Biochemist: The starting design is an antibody Fv with these sequences: VH: QVQLVQSGAEVKKPGSSVKVSCKASGGIFSDYIIIWVRQAPGQGLEWMGRILVLVGSTNYAQKFQGRVTITADKSTTTAYMELSSLRSEDTAVYYCARISFSYPHYIYSDWGQGTLVTVSS VL: DIQMTQSPSTLSASVGDRVTITCRASQSIDNYLAWYQQKPGKAPKLLIYKASNLQSGVPSRFSGSGSGTEFTLTISSLQPDDFATYYCQQQYYPTSTFGQGTKLEIK

Its target is the response regulator PhoP from Flavobacteriaceae, possibly just one domain of it: MGKKILVVDDDPFLGEMIKDMLEWYEYDIVLSKTACDTVENSISNNVDLIILDKLISGTDGTEVCQWIRGNDETNAIPILMMTAMHEAREVCLEAGATDFISKPFEMEAFVTAVKNLTE

Predicted structure:
Amino acid sequence: MGKKILVVDDDPFLGEMIKDMLEWYEYDIVLSKTACDTVENSISNNVDLIILDKLISGTDGTEVCQWIRGNDETNAIPILMMTAMHEAREVCLEAGATDFISKPFEMEAFVTAVKNLTE
Amino acid sequence: QVQLVQSGAEVKKPGSSVKVSCKASGGIFSDYIIIWVRQAPGQGLEWMGRILVLVGSTNYAQKFQGRVTITADKSTTTAYMELSSLRSEDTAVYYCARISFSYPHYIYSDWGQGTLVTVSS
Amino acid sequence: DIQMTQSPSTLSASVGDRVTITCRASQSIDNYLAWYQQKPGKAPKLLIYKASNLQSGVPSRFSGSGSGTEFTLTISSLQPDDFATYYCQQQYYPTSTFGQGTKLEIK
């Protein structure tokens, strides 16, 4: 049984591909298409990592970071942000993200980033 | 520039199997999702399945579940589709196509040239 | 697997005409729909992705619209090169599906 990861992304195909890939590395994956329930899902599933898209159905992922950091039960959970722009690093980190990865990304680089945040 | 080159045409008997290859060049093969699509003569396109090359995870259309096996060999940058228990209805042109893992567009912009498989009794 | 139904099955038109092809999904697929053009003996060519986004290199006379279960492909002024078969494809569910195709023929 591996670490539990919450993936928050409104793109259902990418979410399923991430789930398939990370489950091969023995992670336990919870998918969510919506931003507003991220804190609740993090608590109820006892997640070890949140992977978060910068834009989720019109919601800015930096706001979600702030919600996570503002809750006593979730404020220490590592957050990996997926962003379309490499230069968004400072914005992501200032909002409370632990790390970020820019699209387009290679699968091996993505897995490495996840491992670094769960080990 | 990604290119997908498929193996040549095949003639098969009912009940046998066929394995079609799809050699990729350009780009990073382990980052690909390879999709197989077929088209019977005079008919439409039919999605068969896909493989996530890095880890080998597959997903198949219900119609082909149990008869199709999609694999990939990272060392030769080649994907394979094997269809077993062939029937005359399996006569079709078989295409491979590619999308990248991280493109949210799901663009099937690179297609192989097609492989005609003829199943005759 | 989800069903994708195109209409009409065959469409006859003249150069310069405006043509519209429709695609209906059996369940909502939001906007995860692609349109392809295919000529005899060739692999399909992507025209439109995510319902309305024009693929690079595709002429601007092609456009797509719709969401949920109803989608359209429009060619605003038909050119000789546009006589082909057109397919829609849903990419929302883990197993993808194509529509049965619409053959666009010269009148």

How does the antibody sit?

Structural biologist: It covers a mostly helical surface. Numbering sequentially along each chain, heavy CDR-H2 lies against target Asp20, Met21, Trp24 and Met107, while CDR-H3 reaches target Asp11, Phe13 and Met17. CDR-H1 meets target Glu106, and the light chain sits by target Pro12 and Glu16. All the structures and effects we discuss are a model's predictions, plausible but untested by experiment.

Biochemist: What does light Tyr92→Asn do in CDR-L3?

Structural biologist: The modelled interface improves, and this mutant becomes the working design. The tyrosine rests on target Pro12 and hydrogen-bonds to target Lys33, whereas asparagine only grazes target Phe13. The benefit may be indirect: amid other gains and losses, light Tyr32 forms a hydrogen bond to target Asp11, and heavy Val55 reaches target Tyr25.

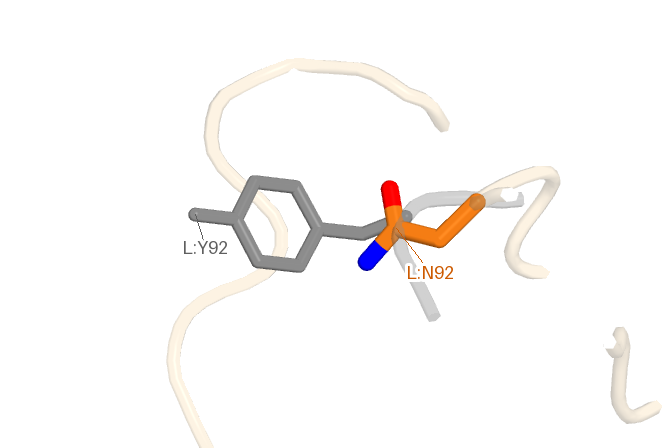
Light Tyr92→Asn, with the old binder laid onto the new pose, the old side chain gray and the new orange; target residues, otherwise blue, are too distant to draw. Each close-up shows one of several predicted models, with close polar atoms joined by dashes; a bond that most other predictions lack is treated as absent in the text.

Biochemist: And heavy Leu54→Ile, in CDR-H2?

Structural biologist: Predicted binding is stronger, so the replacement is kept. Both isomers touch target Met21, Met107 and Glu108, so their partners alone don't explain the difference. Branching nearer the backbone may fit this largely nonpolar patch better. Nearby, heavy Leu52 gains contact with target Asp20, while heavy Ser57 leaves target Trp24.

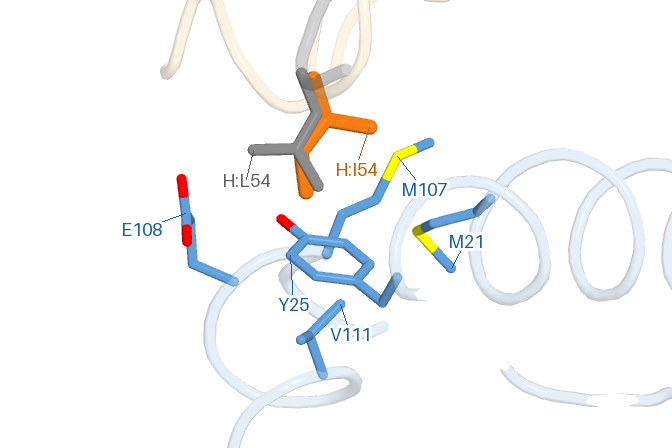
Heavy Leu54→Ile beside target Met21, Tyr25, Met107, Glu108 and Val111.

Biochemist: How does heavy Tyr106→Asp fare in CDR-H3?

Structural biologist: It underperforms in silico, and tyrosine stays. The tyrosine lies against target Asp11 and Phe13 and hydrogen-bonds to that Asp11. Aspartate keeps no stable contact. It is probably too short, and its negative charge is a poor match for an acidic neighbour.

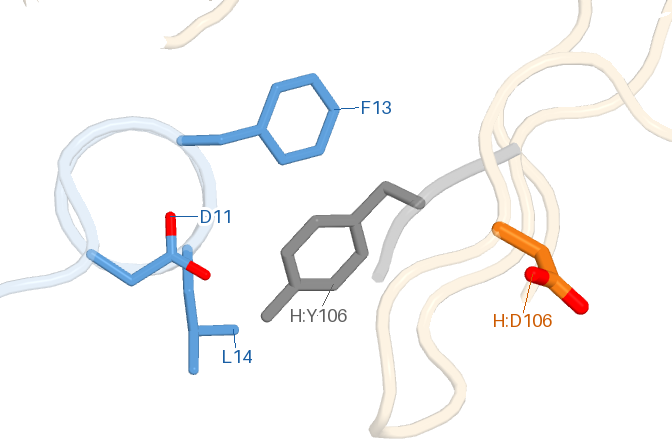
Heavy Tyr106→Asp with target Asp11, Phe13 and Leu14.

Biochemist: What about heavy Arg50→Leu, in CDR-H2?

Structural biologist: The modelled interface deteriorates sharply, so the mutant is dropped. Arginine forms a salt bridge with target Asp20, while leucine, shorter and uncharged, finds no lasting partner. That suggests the charge pair is an important anchor.

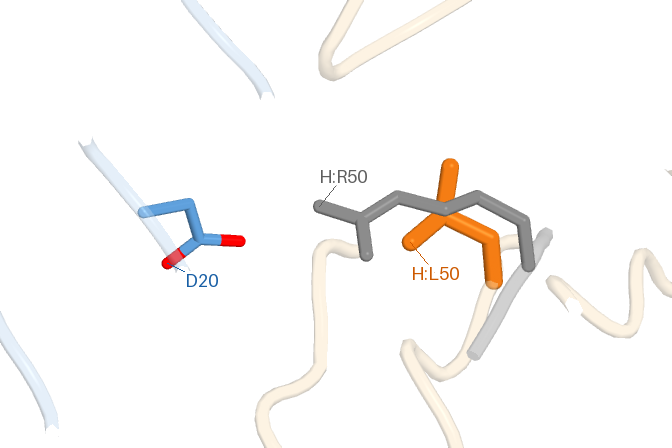
Heavy Arg50→Leu and target Asp20.

Biochemist: Back at heavy position 54, what comes of Ile54→Ala?

Structural biologist: It is predicted to impair binding, and isoleucine remains. Alanine still touches target Met107 but no longer reaches target Met21 or Glu108. A lone methyl group seems too small to span the patch that leucine and isoleucine both cover.

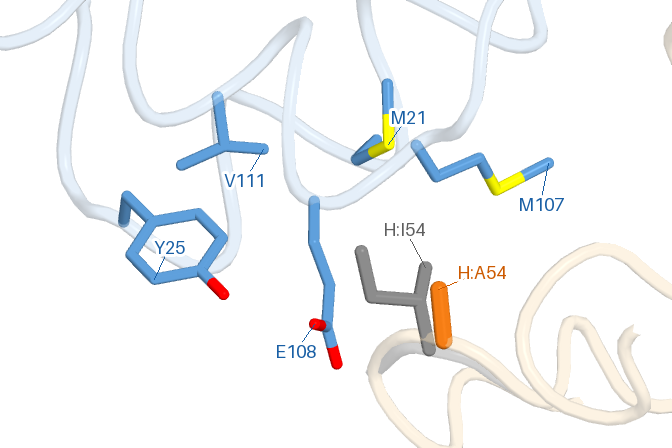
Heavy Ile54→Ala among target Met21, Tyr25, Met107, Glu108 and Val111.

Biochemist: And heavy Ile99→Met, in CDR-H3?

Structural biologist: That mutant is inferior by the score and is set aside. Either side chain meets target Phe13, but with methionine, heavy Ile33 loses that same ring and heavy Leu52 loses target Met17 and Asp20. Heavy Asp31 also sits close to the like charge of target Glu106. The longer, more flexible side chain may unsettle the surrounding fit, despite a new hydrogen bond from heavy Ser30 to target Glu108.

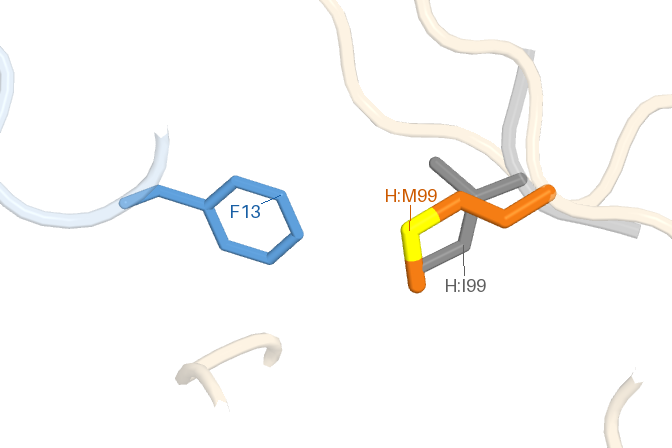
Heavy Ile99→Met next to target Phe13.

Biochemist: What happens with light Pro94→Tyr, in CDR-L3?

Structural biologist: It outperforms the working design in silico and takes its place. Proline touches target Glu16 in the starting design but by now has no consistent contact. Tyrosine lies against that glutamate, and its reach plausibly outweighs losses elsewhere, including the hydrogen bond from light Tyr32 to target Asp11. Removing proline may also relax the loop.

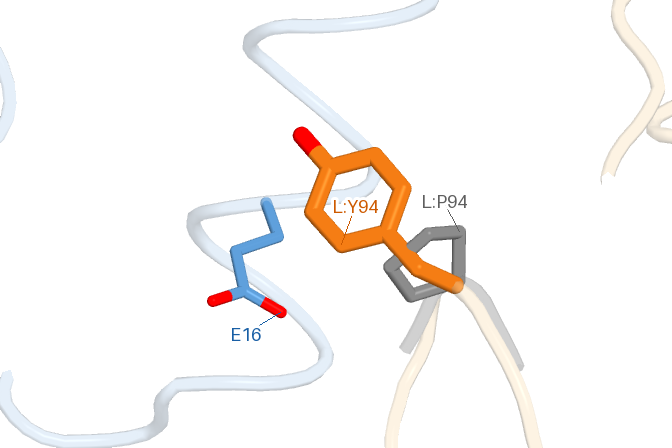
Light Pro94→Tyr with target Glu16.

Biochemist: And next door, light Tyr93→Arg?

Structural biologist: Predicted binding is much weaker, so tyrosine is retained. In the working design it spreads across target Phe13, Glu16, Met17 and Asp20, and hydrogen-bonds to that aspartate. Arginine merely brushes the phenylalanine. Although the target is acidic here, a positive charge apparently cannot substitute for a flat ring with a polar tip.

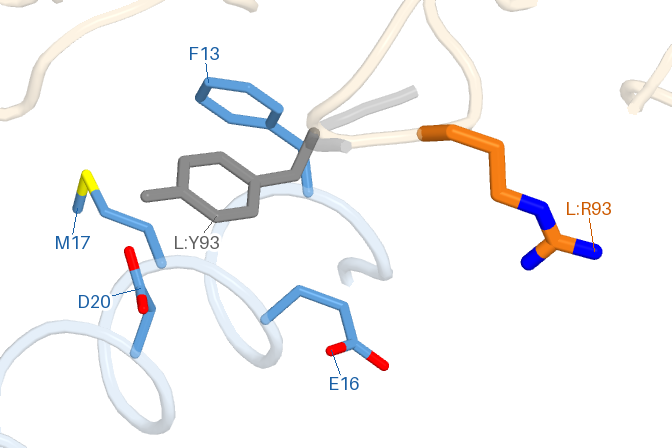
Light Tyr93→Arg with target Phe13, Glu16, Met17 and Asp20.

Biochemist: What does heavy Val55→Tyr do in CDR-H2?

Structural biologist: It is far inferior by the score and is not kept. Valine nestles against target Met21, Trp24 and Tyr25. With tyrosine, the model cannot place the antibody reliably, so there are no new contacts to interpret. My inference is that the ring is too large for the space.

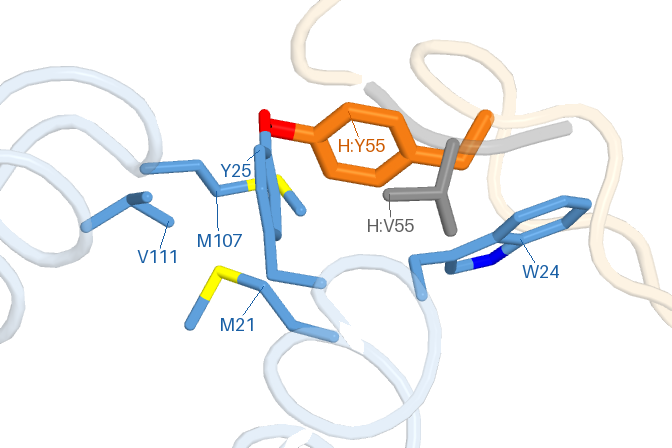
Heavy Val55→Tyr with target Met21, Trp24, Tyr25, Met107 and Val111.

Biochemist: How about heavy Arg50→Ile?

Structural biologist: The modelled interface deteriorates, and arginine stays. The salt bridge to target Asp20 disappears, and isoleucine has no dependable contact of its own. Other contacts rearrange, with heavy Tyr106 losing its hydrogen bond to target Asp11. As with leucine, a nonpolar side chain seems unable to replace the charge pair.

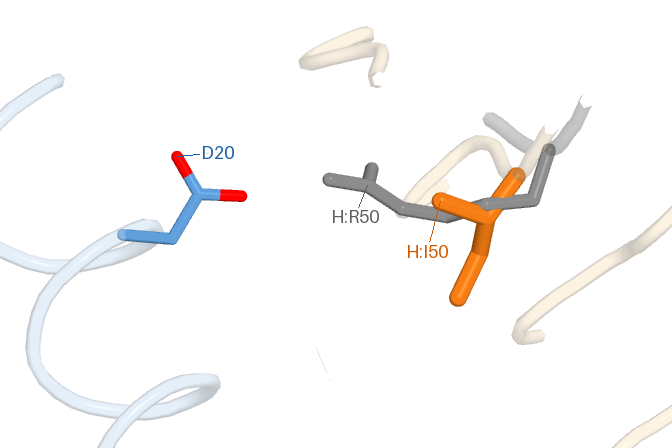
Heavy Arg50→Ile and target Asp20.

Biochemist: And heavy Val55→Ile?

Structural biologist: Predicted binding is about the same, so the working design keeps valine. Isoleucine holds on to target Met21 and Trp24 and trades target Tyr25 for Asp20. The site appears to tolerate one more carbon, though without any clear benefit.

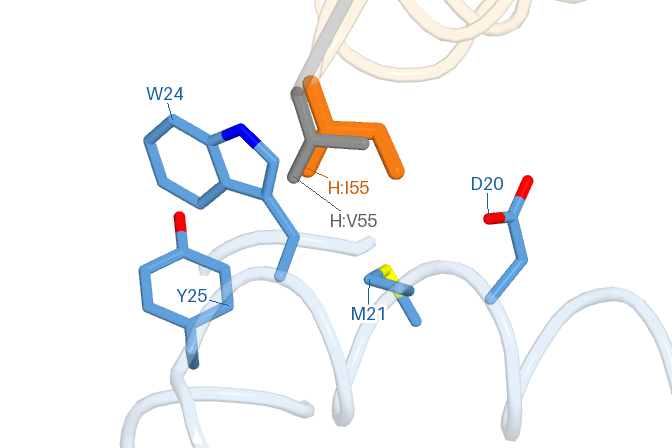
Heavy Val55→Ile beside target Asp20, Met21, Trp24 and Tyr25.

Biochemist: What does light Asn92→Tyr, restoring the starting residue, do now?

Structural biologist: It underperforms badly in silico, and asparagine remains. Where asparagine just skims target Phe13, tyrosine regains target Pro12, but not its hydrogen bond to target Lys33. Meanwhile, light Tyr93 loses target Phe13 and Glu16. The smaller residue may help by letting its neighbour settle, which would fit the results in both directions.

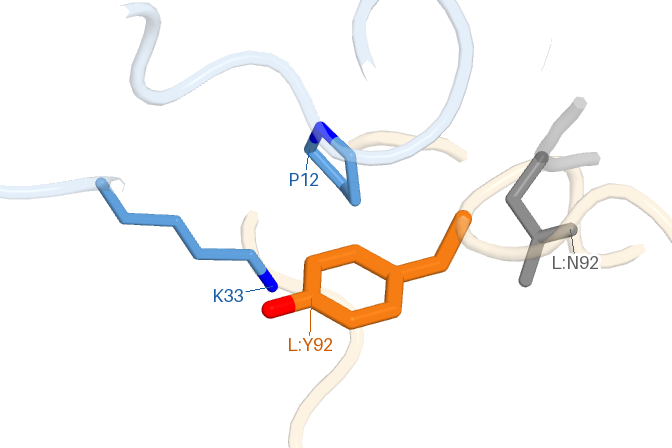
Light Asn92→Tyr with target Pro12 and Lys33, the old binder laid onto the new pose.

Biochemist: What about light Tyr93→Glu?

Structural biologist: It is predicted to impair binding severely and is discarded. The ring's broad contact and its hydrogen bond to target Asp20 give way to a glancing touch on target Phe13. Repulsion from target Glu16 and Asp20 may contribute, but since arginine also does poorly, losing the tyrosine is the likelier common cause.

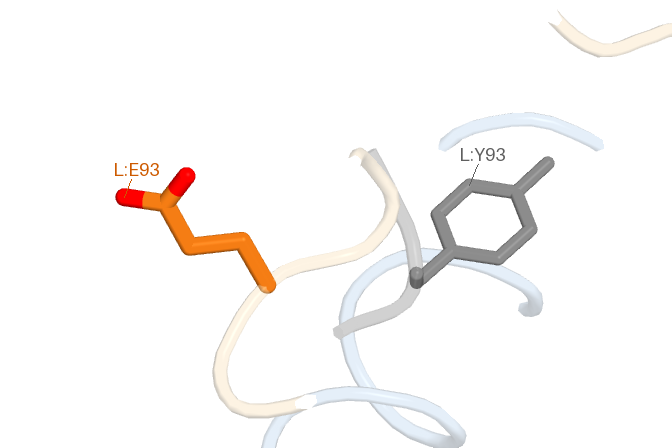
Light Tyr93→Glu, with the old binder laid onto the new pose and no target residue near enough to draw.

Biochemist: And heavy Ile28→Lys, in CDR-H1?

Structural biologist: The two are roughly level by the score, so isoleucine stays. It rests against target Glu106, whereas lysine forms salt bridges with target Glu106 and Glu108. The cost of pulling those charges from water and restraining a flexible lysine may cancel the attraction.

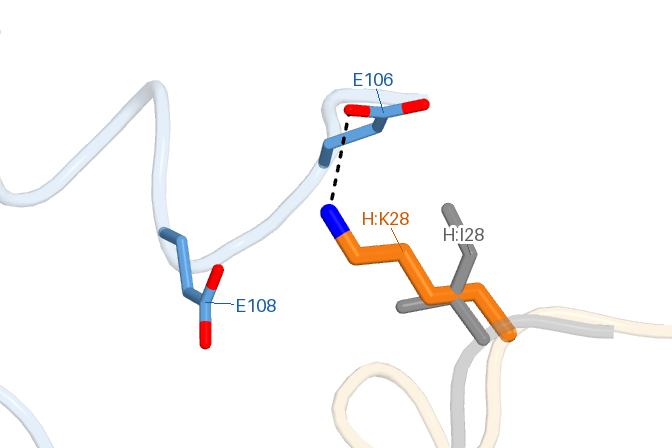
Heavy Ile28→Lys with target Glu106 and Glu108.

Biochemist: How does heavy Ile99→Phe turn out?

Structural biologist: Predicted binding is weaker, and the replacement is not carried forward. Phenylalanine touches target Phe13 as isoleucine does, and heavy Phe101 even gains target Leu14, so the contacts don't explain the result. Taken with methionine, it suggests that a compact, branched side chain fits here best.

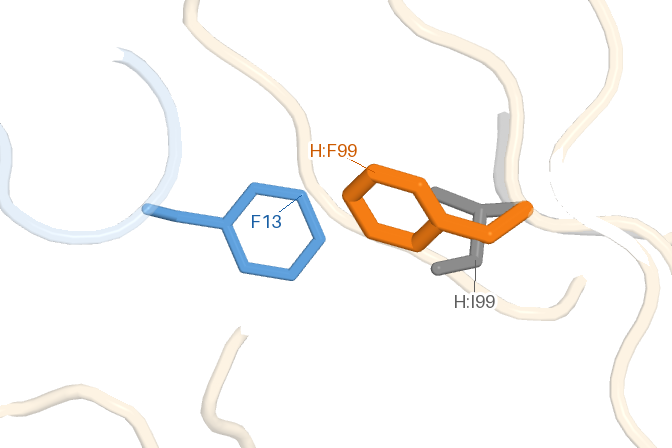
Heavy Ile99→Phe next to target Phe13.

Biochemist: And light Tyr94→His?

Structural biologist: It performs much like the working design in silico, and tyrosine is kept. Both rings lie against target Glu16, and histidine adds a hydrogen bond to it with no evident gain. The shared ring contact may be what matters.

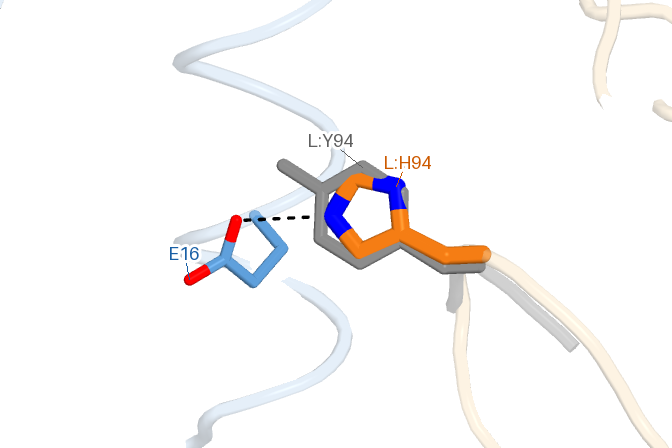
Light Tyr94→His with target Glu16.

Biochemist: Which design comes out best overall?

Structural biologist: The one carrying light Tyr92→Asn, heavy Leu54→Ile and light Pro94→Tyr. It is far superior to the start by the score, and its interface is modelled with confidence.

Its sequences are: VH: QVQLVQSGAEVKKPGSSVKVSCKASGGIFSDYIIIWVRQAPGQGLEWMGRILVIVGSTNYAQKFQGRVTITADKSTTTAYMELSSLRSEDTAVYYCARISFSYPHYIYSDWGQGTLVTVSS VL: DIQMTQSPSTLSASVGDRVTITCRASQSIDNYLAWYQQKPGKAPKLLIYKASNLQSGVPSRFSGSGSGTEFTLTISSLQPDDFATYYCQQQNYYTSTFGQGTKLEIK

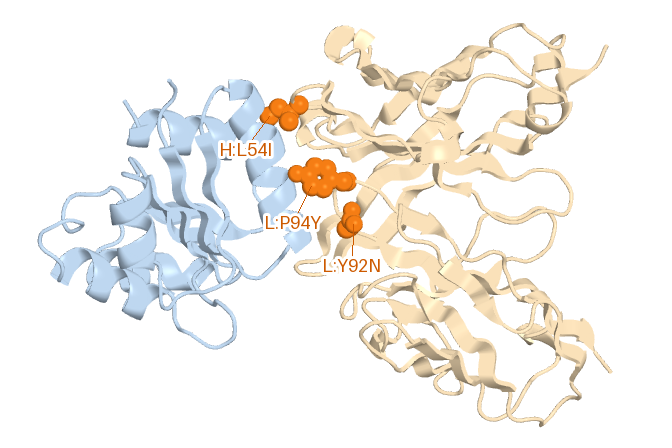
The whole final complex, with the target pale blue, the binder pale orange and the side chains that differ from the start as orange spheres.

Biochemist: So what does this target want from a binder?

Structural biologist: The predictions favor well-fitted nonpolar contacts, flanked by polar partners for particular acidic residues. Target Asp20 is best served by heavy Arg50 and light Tyr93, and target Asp11 by heavy Tyr106. Both tyrosines also cover target Phe13, combining ring contact with a hydrogen bond.

On the nonpolar surface, they favor medium-sized, branched side chains: isoleucine at heavy 54 against target Met21 and Met107, valine or isoleucine at heavy 55 against target Met21 and Trp24, and isoleucine at heavy 99 against target Phe13. They also prefer asparagine to tyrosine at light 92, and a tyrosine or histidine ring at light 94 beside target Glu16.

They argue against shrinking heavy 54 to alanine, putting tyrosine at heavy 55, placing methionine or phenylalanine at heavy 99, making heavy 50 nonpolar, or swapping light Tyr93 or heavy Tyr106 for the charged residues tried. An added salt bridge or hydrogen bond, as at heavy 28 or light 94, does not by itself bring stronger predicted binding.